Scientist: The target is a carbohydrate-binding protein from a Bacillota bacterium: MFKNGVLTPDMVSQGEPVTVEYDGLLSRCGADHIYLHYGFDGWHDSRTIPMSHRPVAGYMATVVADGSEEVNFCFKDSANNWDNNSGWNWNCKIK

The starting binder is an antibody Fv: VH: QVQLVQSGAEVKKPGSSVKVSCKASGYTFTSYILHWVRQAPGQGLEWIGWIEPEYGITEYNEKFKGKATITADESTNTAYMELSSLRSEDTAVYYCARFRSRDGRAYWGQGTLVTVSS VL: DIQMTQSPSTLSASVGDRVTITCRSSQSLTSSSGSNLLEWYQQKPGKAPKLLIYKASTLLSGVPARFSGSGSGTEFTLTISSLQPDDFATYYCFQSYSPLWTFGQGTKVEVK

Backbone model:
């Protein structure tokens, strides 16, 4: 689903890859490095990983759905600005 | 087996600094964010911040910005937390931790007591 | 930052009692997926905290059925239906809604 510059699957099976695409606020404000911050089932086992920049498609990262119910995620740049969807964040359900 | 082994207790004077270490074993150190938490005597748990060891990315509780500095050394699988300008209110047990909610396992260091007294 | 407030700070109870602990957050903990990102931890002296309940009401595998969680938004409750000797401990609520994690101040459950 596409929401506020973020494209992800609605739902994935546990252990399957989740591709997150980002062209939100940080990208539109010209950030040179964007990171995906993600975790599971309430931000547990979280990671912050660099996103790959593709000139036309924006930023992308793929993570494994190693949670039981959801993947939680938001974004940051190298200047410690966050895009957290106005506090709501983003989630992908795990079945 | 996952283990987080912390450095020993410290007694410090106000105004000084302390650096607590947390050596990780039994897992790939760079694959997980490592957290620091404190617990003052008779008080609750307070989250300080975390580090992503692979990329050196940190985030802090606003209360601890400028007070705590979290670093990691991938070559020794060791995380560090330095506290500056120590005050008596900084007396606490400091834990490093790797949280995991799904299976009930939370991997915590044994804690490091830092005592700040004049 | 999201502030978490528990009540009571200490309670005295006997084996067999029904125990209720409440937790209030300074803002809603409901995620965009509809989950309440509130957890309950148990801590015994000298030990690391142990997760009991996540997403406000879901018991972690292996946690006794006498533990239950309820609530949504800004108000949450941990209930122990019939207190056992193993349940004398300090209980913390914890919000995982924000990457800036915060704990409640704790509720110590003591033998009466």
């Amino acid at each position: 689903m596409f929401k506020n510059g973020v494209l992800t699957p609605d739902m994935v099976s546990q252990g399957e890859p989740v591709t997150v695409e980002y062209d939100g606020l940080l990208s539109r404000c010209g950030a040179d490095h964007i990171y995906l911050h993600y975790g599971f089932d309430g931000w547990h086992d979280s990671r912050t990983i660099p996103m790959s920049h593709r000139p036309v498609a924006g930023y992308m990262a793929t993570v494994v759905a190693d949670g039981s119910e959801e993947v939680n995620f938001c974004f940051k740049d190298s200047a410690n600005n966050w895009d957290n969807n106005s506090g709501w964040n983003w989630n992908c359900k795990i079945k | 087996q996952v283990q987080l082994v912390q450095s020993g207790a410290e007694v410090k004077k106000p105004g000084s600094s302390v650096k607590v270490s947390c050596k990780a074993s039994g897992y790939t150190f760079t694959s997980y964010i490592l957290h620091w938490v404190r617990q003052a005597p008779g008080q609750g748990l307070e989250w300080i911040g975390w580090i992503e060891p692979e990329y050196g990315i940190t985030e802090y509780n606003e209360k601890f910005k400028g007070k705590a500095t979290i670093t990691a050394d991938e070559s020794t699988n060791t995380a560090y937390m330095e506290l500056s300008s120590l005050r008596s209110e900084d007396t606490a047990v400091y834990y490093c931790a790797r949280f995991r909610s799904r299976d009930g396992r939370a991997y915590w260091g044994q804690g490091t007591l830092v005592t700040v007294s004049s | 930052d999201i502030q978490m407030t528990q009540s009571p700070s200490t309670l005295s109870a006997s084996v067999g009692d029904r125990v209720t602990i409440t937790c209030r957050s300074s803002q809603s903990l409901t995620s965009s997926s509809g989950s309440n990102l509130l957890e309950w931890y148990q801590q015994k002296p000298g030990k690391a905290p142990k997760l009991l309940i996540y997403k406000a009401s879901t018991l972690l595998s292996g946690v006794p059925a006498r533990f239950s969680g309820s609530g949504s938004g800004t108000e949450f409750t941990l209930t122990i239906s019939s207190l056992q000797p193993d349940d004398f401990a300090t209980y913390y609520c914890f919000q995982s809604y924000s990457p800036l994690w915060t704990f409640g101040q704790g509720t110590k459950v003591e033998v009466k």

Where do they meet?

Colleague: Structures and outcomes here are all computed, with nothing measured. H: and L: mark the antibody's heavy and light chains, each numbered sequentially, and target residues have no prefix. The site centres on the G42 to S46 loop and neighbouring strands. H:E52 and H:E54 pair with R47, H:W50 lies against H37 and W82, and H:R102 pairs with D66. The light chain meets the loop and the acidic E69 and E70.

Scientist: Does H:R100K/L:S33D/L:E39Q improve predicted recognition of the target?

Colleague: No, predicted recognition is far worse. Originally L:S33 hydrogen-bonds to E70 and L:E39 to H44, while H:R100 only grazes H44 and D45. The candidate has no reliable pose, so repulsion between L:D33 and E70 is only a plausible contributor.

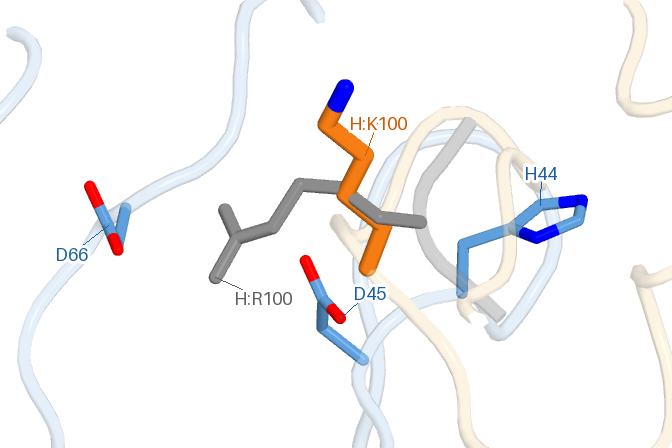
H:R100K laid onto the earlier pose near H44, D45 and D66, with the old side chain gray, the new one orange and target residues blue. In every panel, a dashed line is a polar contact in that particular model; the text goes by what most predictions agree on, which may be fewer bonds.

Scientist: Does L:Y97L/L:S98Y leave predicted affinity intact?

Colleague: No, predicted affinity drops sharply. In CDR-L3, L:Y97 rests on G87 and W88 and makes several hydrogen bonds, while L:S98 just brushes W43. The new contacts are uncertain, but removing one ring and adding another next door may spoil the loop's fit.

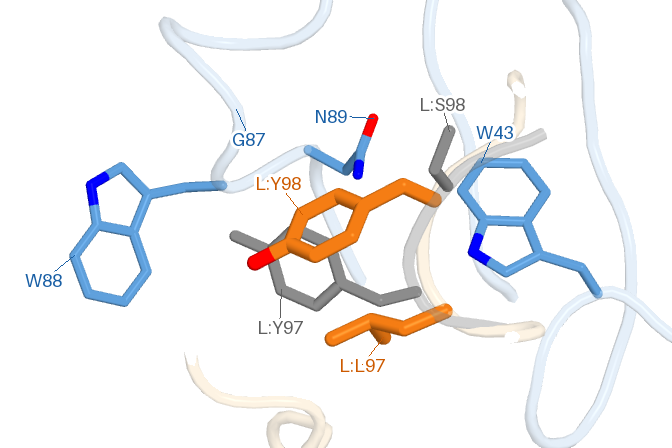
L:Y97L/L:S98Y with W43, G87, W88 and N89.

Scientist: Is H:I33Y/L:W101K expected to make the binder stickier?

Colleague: No, it is expected to be much less sticky, with no dependable placement. H:I33 sits against S46 and R47, where tyrosine may be too large. L:W101 has no lasting target contact, though a charge replacing its ring could disturb the antibody's own packing.

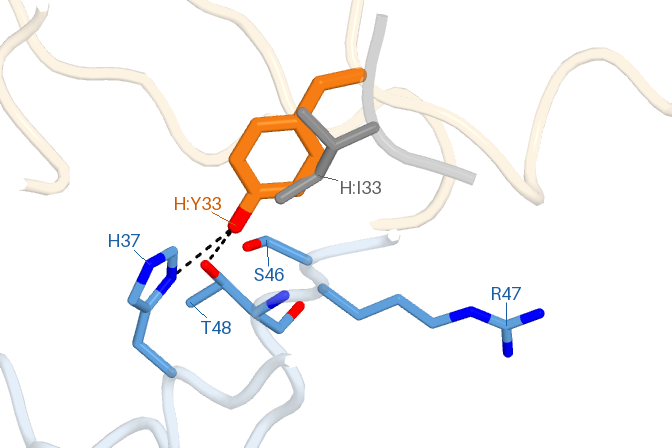
H:I33Y with H37, S46, R47 and T48.

Scientist: Is H:Y32R/H:E52D/H:Y55M predicted to bind less well than the start?

Colleague: Yes, less well in the prediction. H:Y32 contacts D45, H:Y55 covers I49 and P50, and H:E52 reaches both R47 and the T48 backbone. A shorter aspartate might not span both, but the new pose is too uncertain to tell.

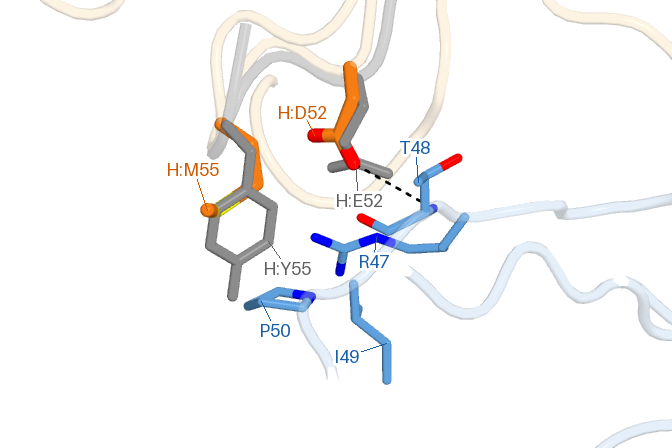
H:E52D/H:Y55M with R47, T48, I49 and P50.

Scientist: Does H:S31G/L:S96T improve modelled recognition?

Colleague: Yes, modelled recognition improves, making this the template, the design that further swaps build on. H:G31 loses a backbone hydrogen bond to R47, and L:T96 stays against G42 but loses one to W43. Elsewhere H:I33 gains a backbone bond with S46. The loops may settle better, though the swapped residues' own contacts don't explain the gain.

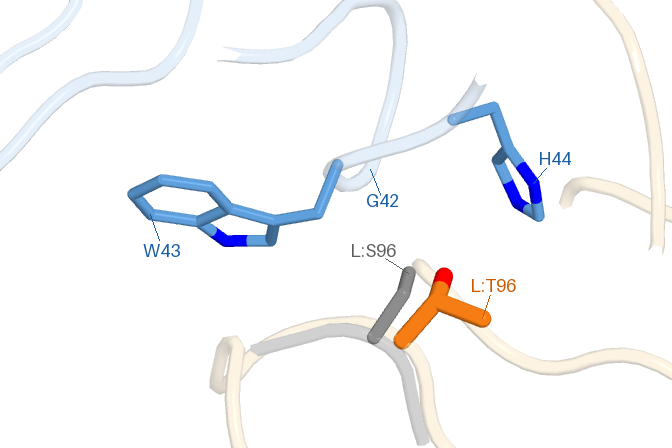
L:S96T with G42, W43 and H44.

Scientist: Does computed affinity hold with H:I33K/L:S35Y?

Colleague: No, computed affinity falls. H:K33 adds contact with H37 and a hydrogen bond to T48, and L:Y35 adds packing against E69. But the backbone bond to S46 goes, as does the H:R98 salt bridge to D45. Lysine may also sit poorly beside the positive R47.

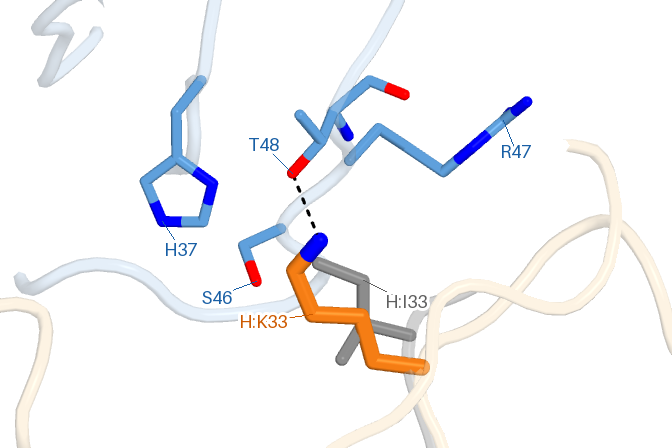
H:I33K with H37, S46, R47 and T48.

Scientist: Does H:R102S/L:S33N/L:P99A make the modelled binder stickier?

Colleague: No, it is modelled as less sticky. H:R102 lies against F40 and forms salt bridges with D45 and D66, whereas serine keeps only the backbone bond to D45. L:A99 gives up proline's contacts with H37 and W43, while L:N33 still bonds to E70. Lost charge pairing and lost packing could both matter.

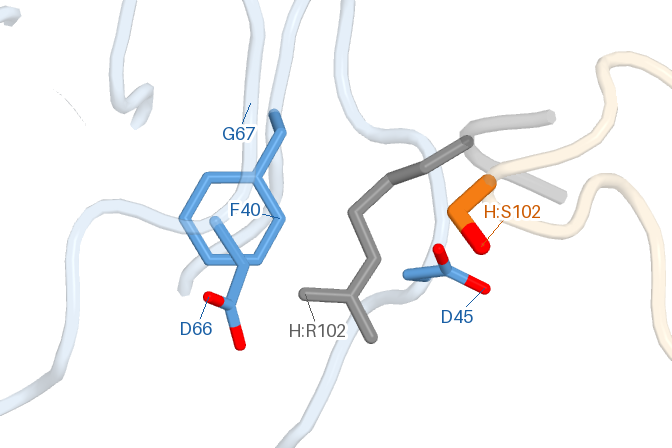
H:R102S with F40, D45, D66 and G67.

Scientist: Should we expect H:E54Q/H:Y55K to bind less well than the template?

Colleague: Yes, predicted binding is far weaker, and no trustworthy pose emerges. H:E54 pairs with R47, and H:Y55 covers I49 and P50. Removing an acid and replacing a ring with lysine probably makes CDR-H2 a poor match for this positive and nonpolar patch.

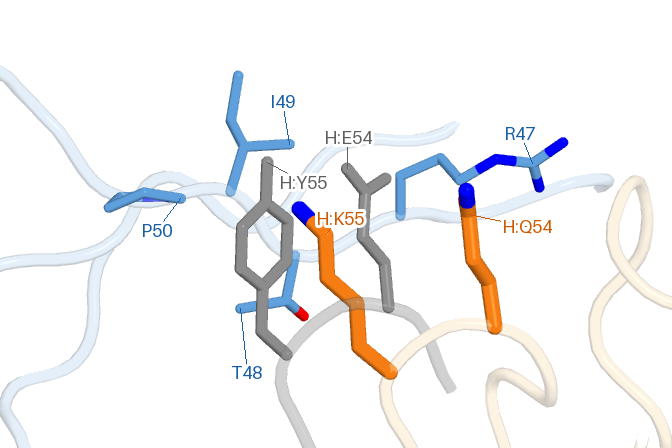
H:E54Q/H:Y55K with R47, T48, I49 and P50.

Scientist: Does L:K55R/L:Y97F/L:P99I confer better predicted recognition?

Colleague: Yes, predicted recognition improves, and all three join the template. L:R55 keeps the E69 salt bridge and adds a hydrogen bond to S68. L:F97 keeps the backbone bond to W43 and settles against W88, so the hydroxyl seems dispensable. L:I99 touches W43 and W82 where proline touched H37 and W43. Nonpolar side chains plausibly suit these tryptophans, though no swap is isolated.

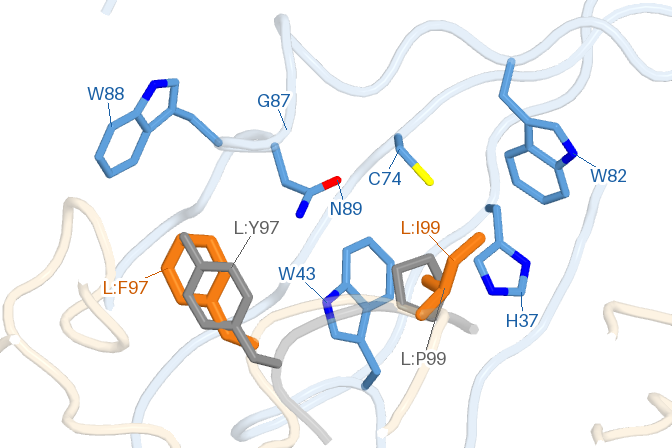
L:Y97F/L:P99I with H37, W43, W82 and W88.

Scientist: Does H:I33R/L:S31N/L:L37M preserve predicted affinity?

Colleague: No, predicted affinity declines. H:R33 adds hydrogen bonds to H37 and S46, L:N31 keeps the bond to E70, and L:M37 shifts from G42 to D41 and E70. These contacts don't explain the decline, although burying arginine's charge may cost more than its bonds repay.

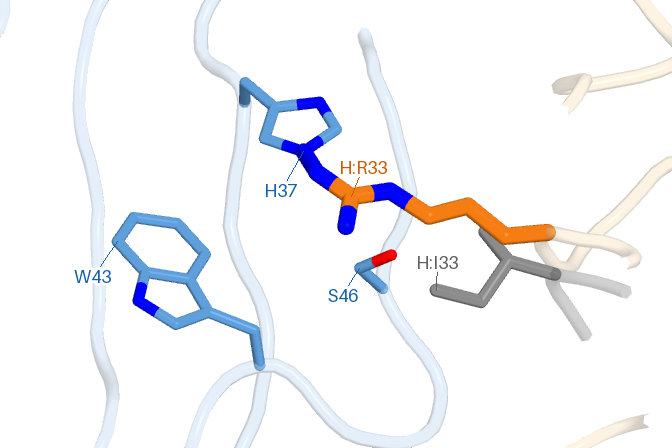
H:I33R with H37, W43 and S46.

Scientist: Is H:T58A/H:R102K/L:L60Q/L:W101Y predicted to be stickier?

Colleague: Yes, stickier by prediction, so it becomes the template. H:K102 retains the D66 salt bridge, L:Y101 keeps W43 but leaves H44, and the other two positions make no stable target contact before or after. Elsewhere H:E59 gains a hydrogen bond to N80 and L:R55 a salt bridge to D41, so the benefit may be indirect.

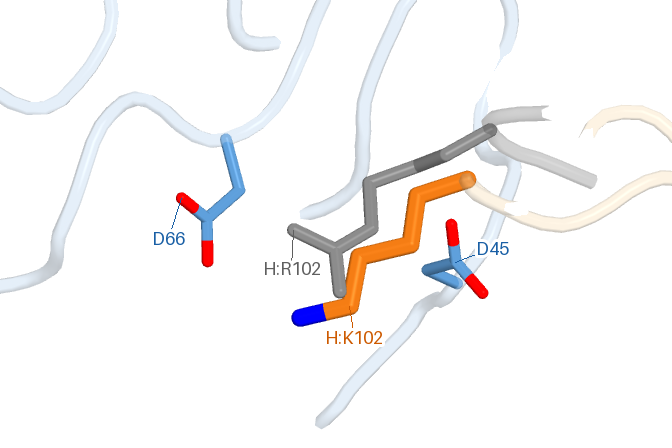
H:R102K with D45 and D66.

Scientist: Does H:Y55W/L:I99N bind less well in the model?

Colleague: Yes, modelled binding weakens. H:W55 keeps T48 and P50 and adds a bond to the T48 backbone. L:N99 keeps W43 but loses C74 and W82, suggesting that a polar amide suits this nonpolar patch poorly. The L:R55 bridge to D41 also disappears.

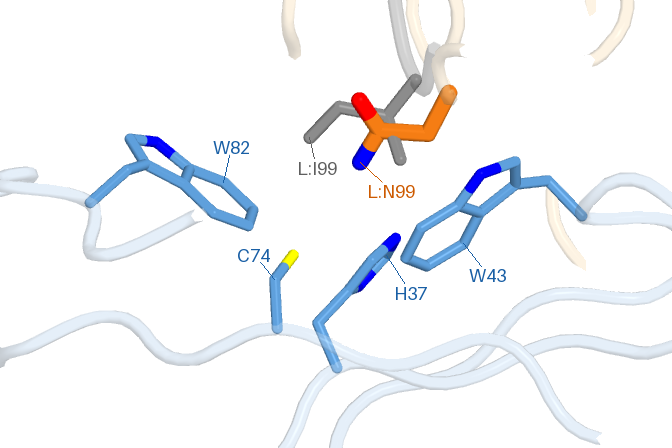
L:I99N with H37, W43, C74 and W82.

Scientist: Does H:E59S/L:S35Y/L:T96I/L:F97L improve computed recognition?

Colleague: No, computed recognition worsens greatly. H:S59 loses glutamate's hydrogen bonds to N80 and W82. L:I96 and L:L97 merely skim W43, giving up bonds to G42, W43 and N89 and the packing against W88. L:Y35 touches more residues but loses the E70 hydrogen bond, and its bulk may displace the light chain.

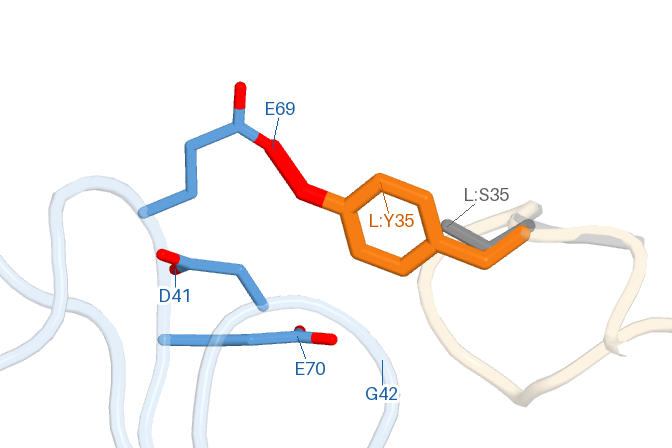
L:S35Y with D41, G42, E69 and E70, the old binder laid onto the new pose.

Scientist: Does H:Y32F/L:S35R/L:I99N leave expected affinity intact?

Colleague: No, expected affinity falls steeply, and the pose is unresolved. In the template H:Y32 hardly reaches D45, L:S35 bonds to E69 and E70, and L:I99 contacts W43, C74 and W82. Arginine complements those acids in charge but may not fit, and asparagine again removes a nonpolar side chain.

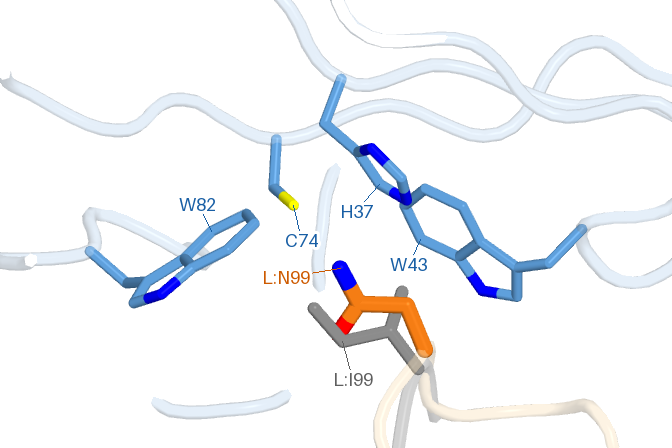
L:I99N with H37, W43, C74 and W82.

Scientist: Would H:E52T/L:I99Y be stickier, as modelled?

Colleague: No, the model has it less sticky. H:T52 still bonds to T48 but loses R47 and the T48 backbone. L:Y99 adds H37 to isoleucine's contacts, yet light-chain bonds to D41 and G42 vanish. Either the shorter threonine or the bulkier ring could be responsible.

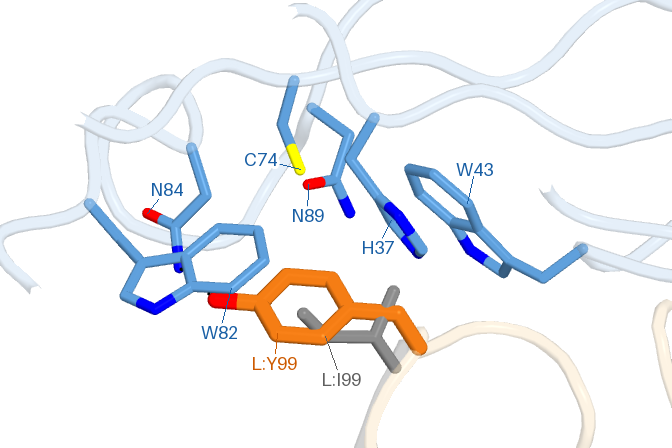
L:I99Y with H37, W43, C74 and W82.

Scientist: Is H:Y32A/H:E52L predicted to bind less well than the template?

Colleague: Yes, predicted binding is weaker. H:A32 stays marginal, like the tyrosine. H:L52 still lies against R47 and T48 but loses both hydrogen bonds to T48, suggesting that packing alone cannot replace the carboxylate.

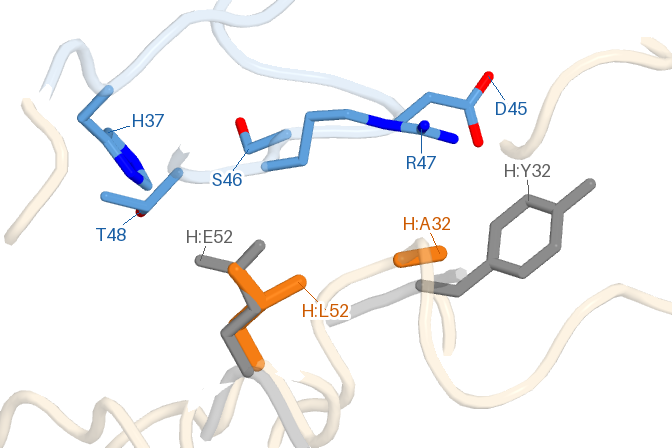
H:Y32A/H:E52L with D45, S46, R47 and T48.

Scientist: Does H:Y32H/H:K102R improve predicted recognition?

Colleague: Yes, predicted recognition improves, and both enter the template. H:H32 makes no persistent contact. The restored H:R102 bridges both D45 and D66, where lysine bridged only D66, and also reaches F40 and the D66 backbone. Its broad guanidinium group probably helps, so the earlier lysine candidate may have gained through its other swaps. Neither change is tested alone, however.

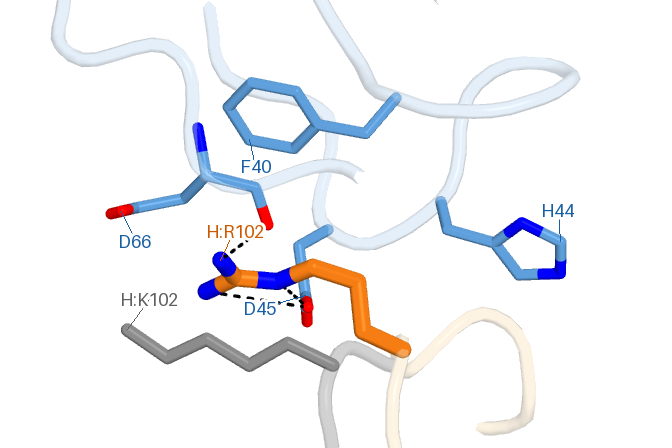
H:K102R with F40, H44, D45 and D66.

Scientist: Does H:G31N/L:S35I keep modelled affinity intact?

Colleague: No, modelled affinity drops a long way. H:N31, like glycine, scarcely meets R47. L:I35 puts a hydrocarbon against D41, E69 and E70 and loses serine's hydrogen bonds, probably covering acids without giving them a partner. H:E52 also loses a bond to T48.

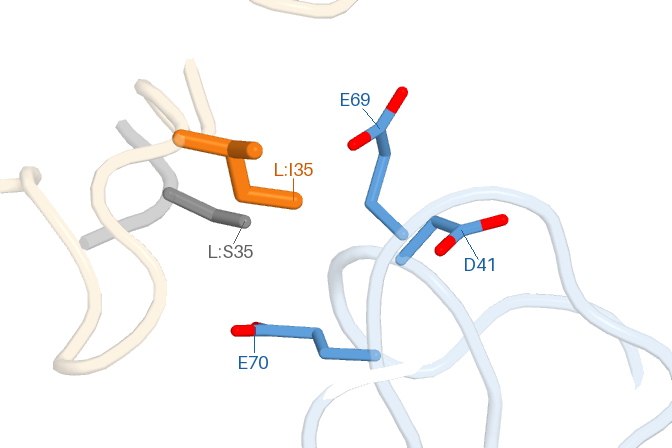
L:S35I with D41, E69 and E70.

Scientist: Which design is best overall?

Colleague: The one carrying H:S31G/H:Y32H/H:T58A and L:K55R/L:L60Q/L:S96T/L:Y97F/L:P99I/L:W101Y. It is predicted to bind far better than the start, with a confidently modelled interface.

Its sequence is: VH: QVQLVQSGAEVKKPGSSVKVSCKASGYTFTGHILHWVRQAPGQGLEWIGWIEPEYGIAEYNEKFKGKATITADESTNTAYMELSSLRSEDTAVYYCARFRSRDGRAYWGQGTLVTVSS VL: DIQMTQSPSTLSASVGDRVTITCRSSQSLTSSSGSNLLEWYQQKPGKAPKLLIYRASTLQSGVPARFSGSGSGTEFTLTISSLQPDDFATYYCFQTFSILYTFGQGTKVEVK

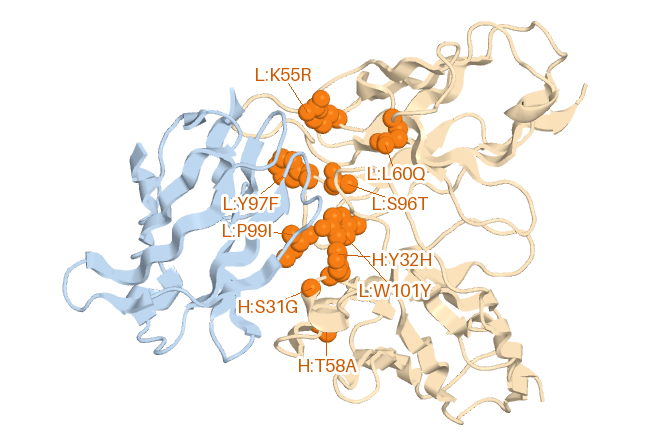
The final complex, with the target pale blue, the binder pale orange and side chains that differ from the start as orange spheres.

Scientist: What does this target want from a binder?

Colleague: The predictions favor matched charges: glutamates at H:52 and H:54 beside R47, arginine at H:102 for D45 and D66, and arginine at L:55 for D41 and E69. They favor nonpolar packing on the target's tryptophans from H:W50, L:F97 and L:I99, with H:Y55 over P50. They also favor hydrogen bonds from the small L:S35 to E69 and E70, and from H:E59 to W82.

They disfavor large or positive replacements for H:I33, bulk at L:35, leucine at L:97, asparagine at L:99, and loss of the CDR-H2 glutamates. Because every candidate combines swaps, each preference for a single position remains an inference.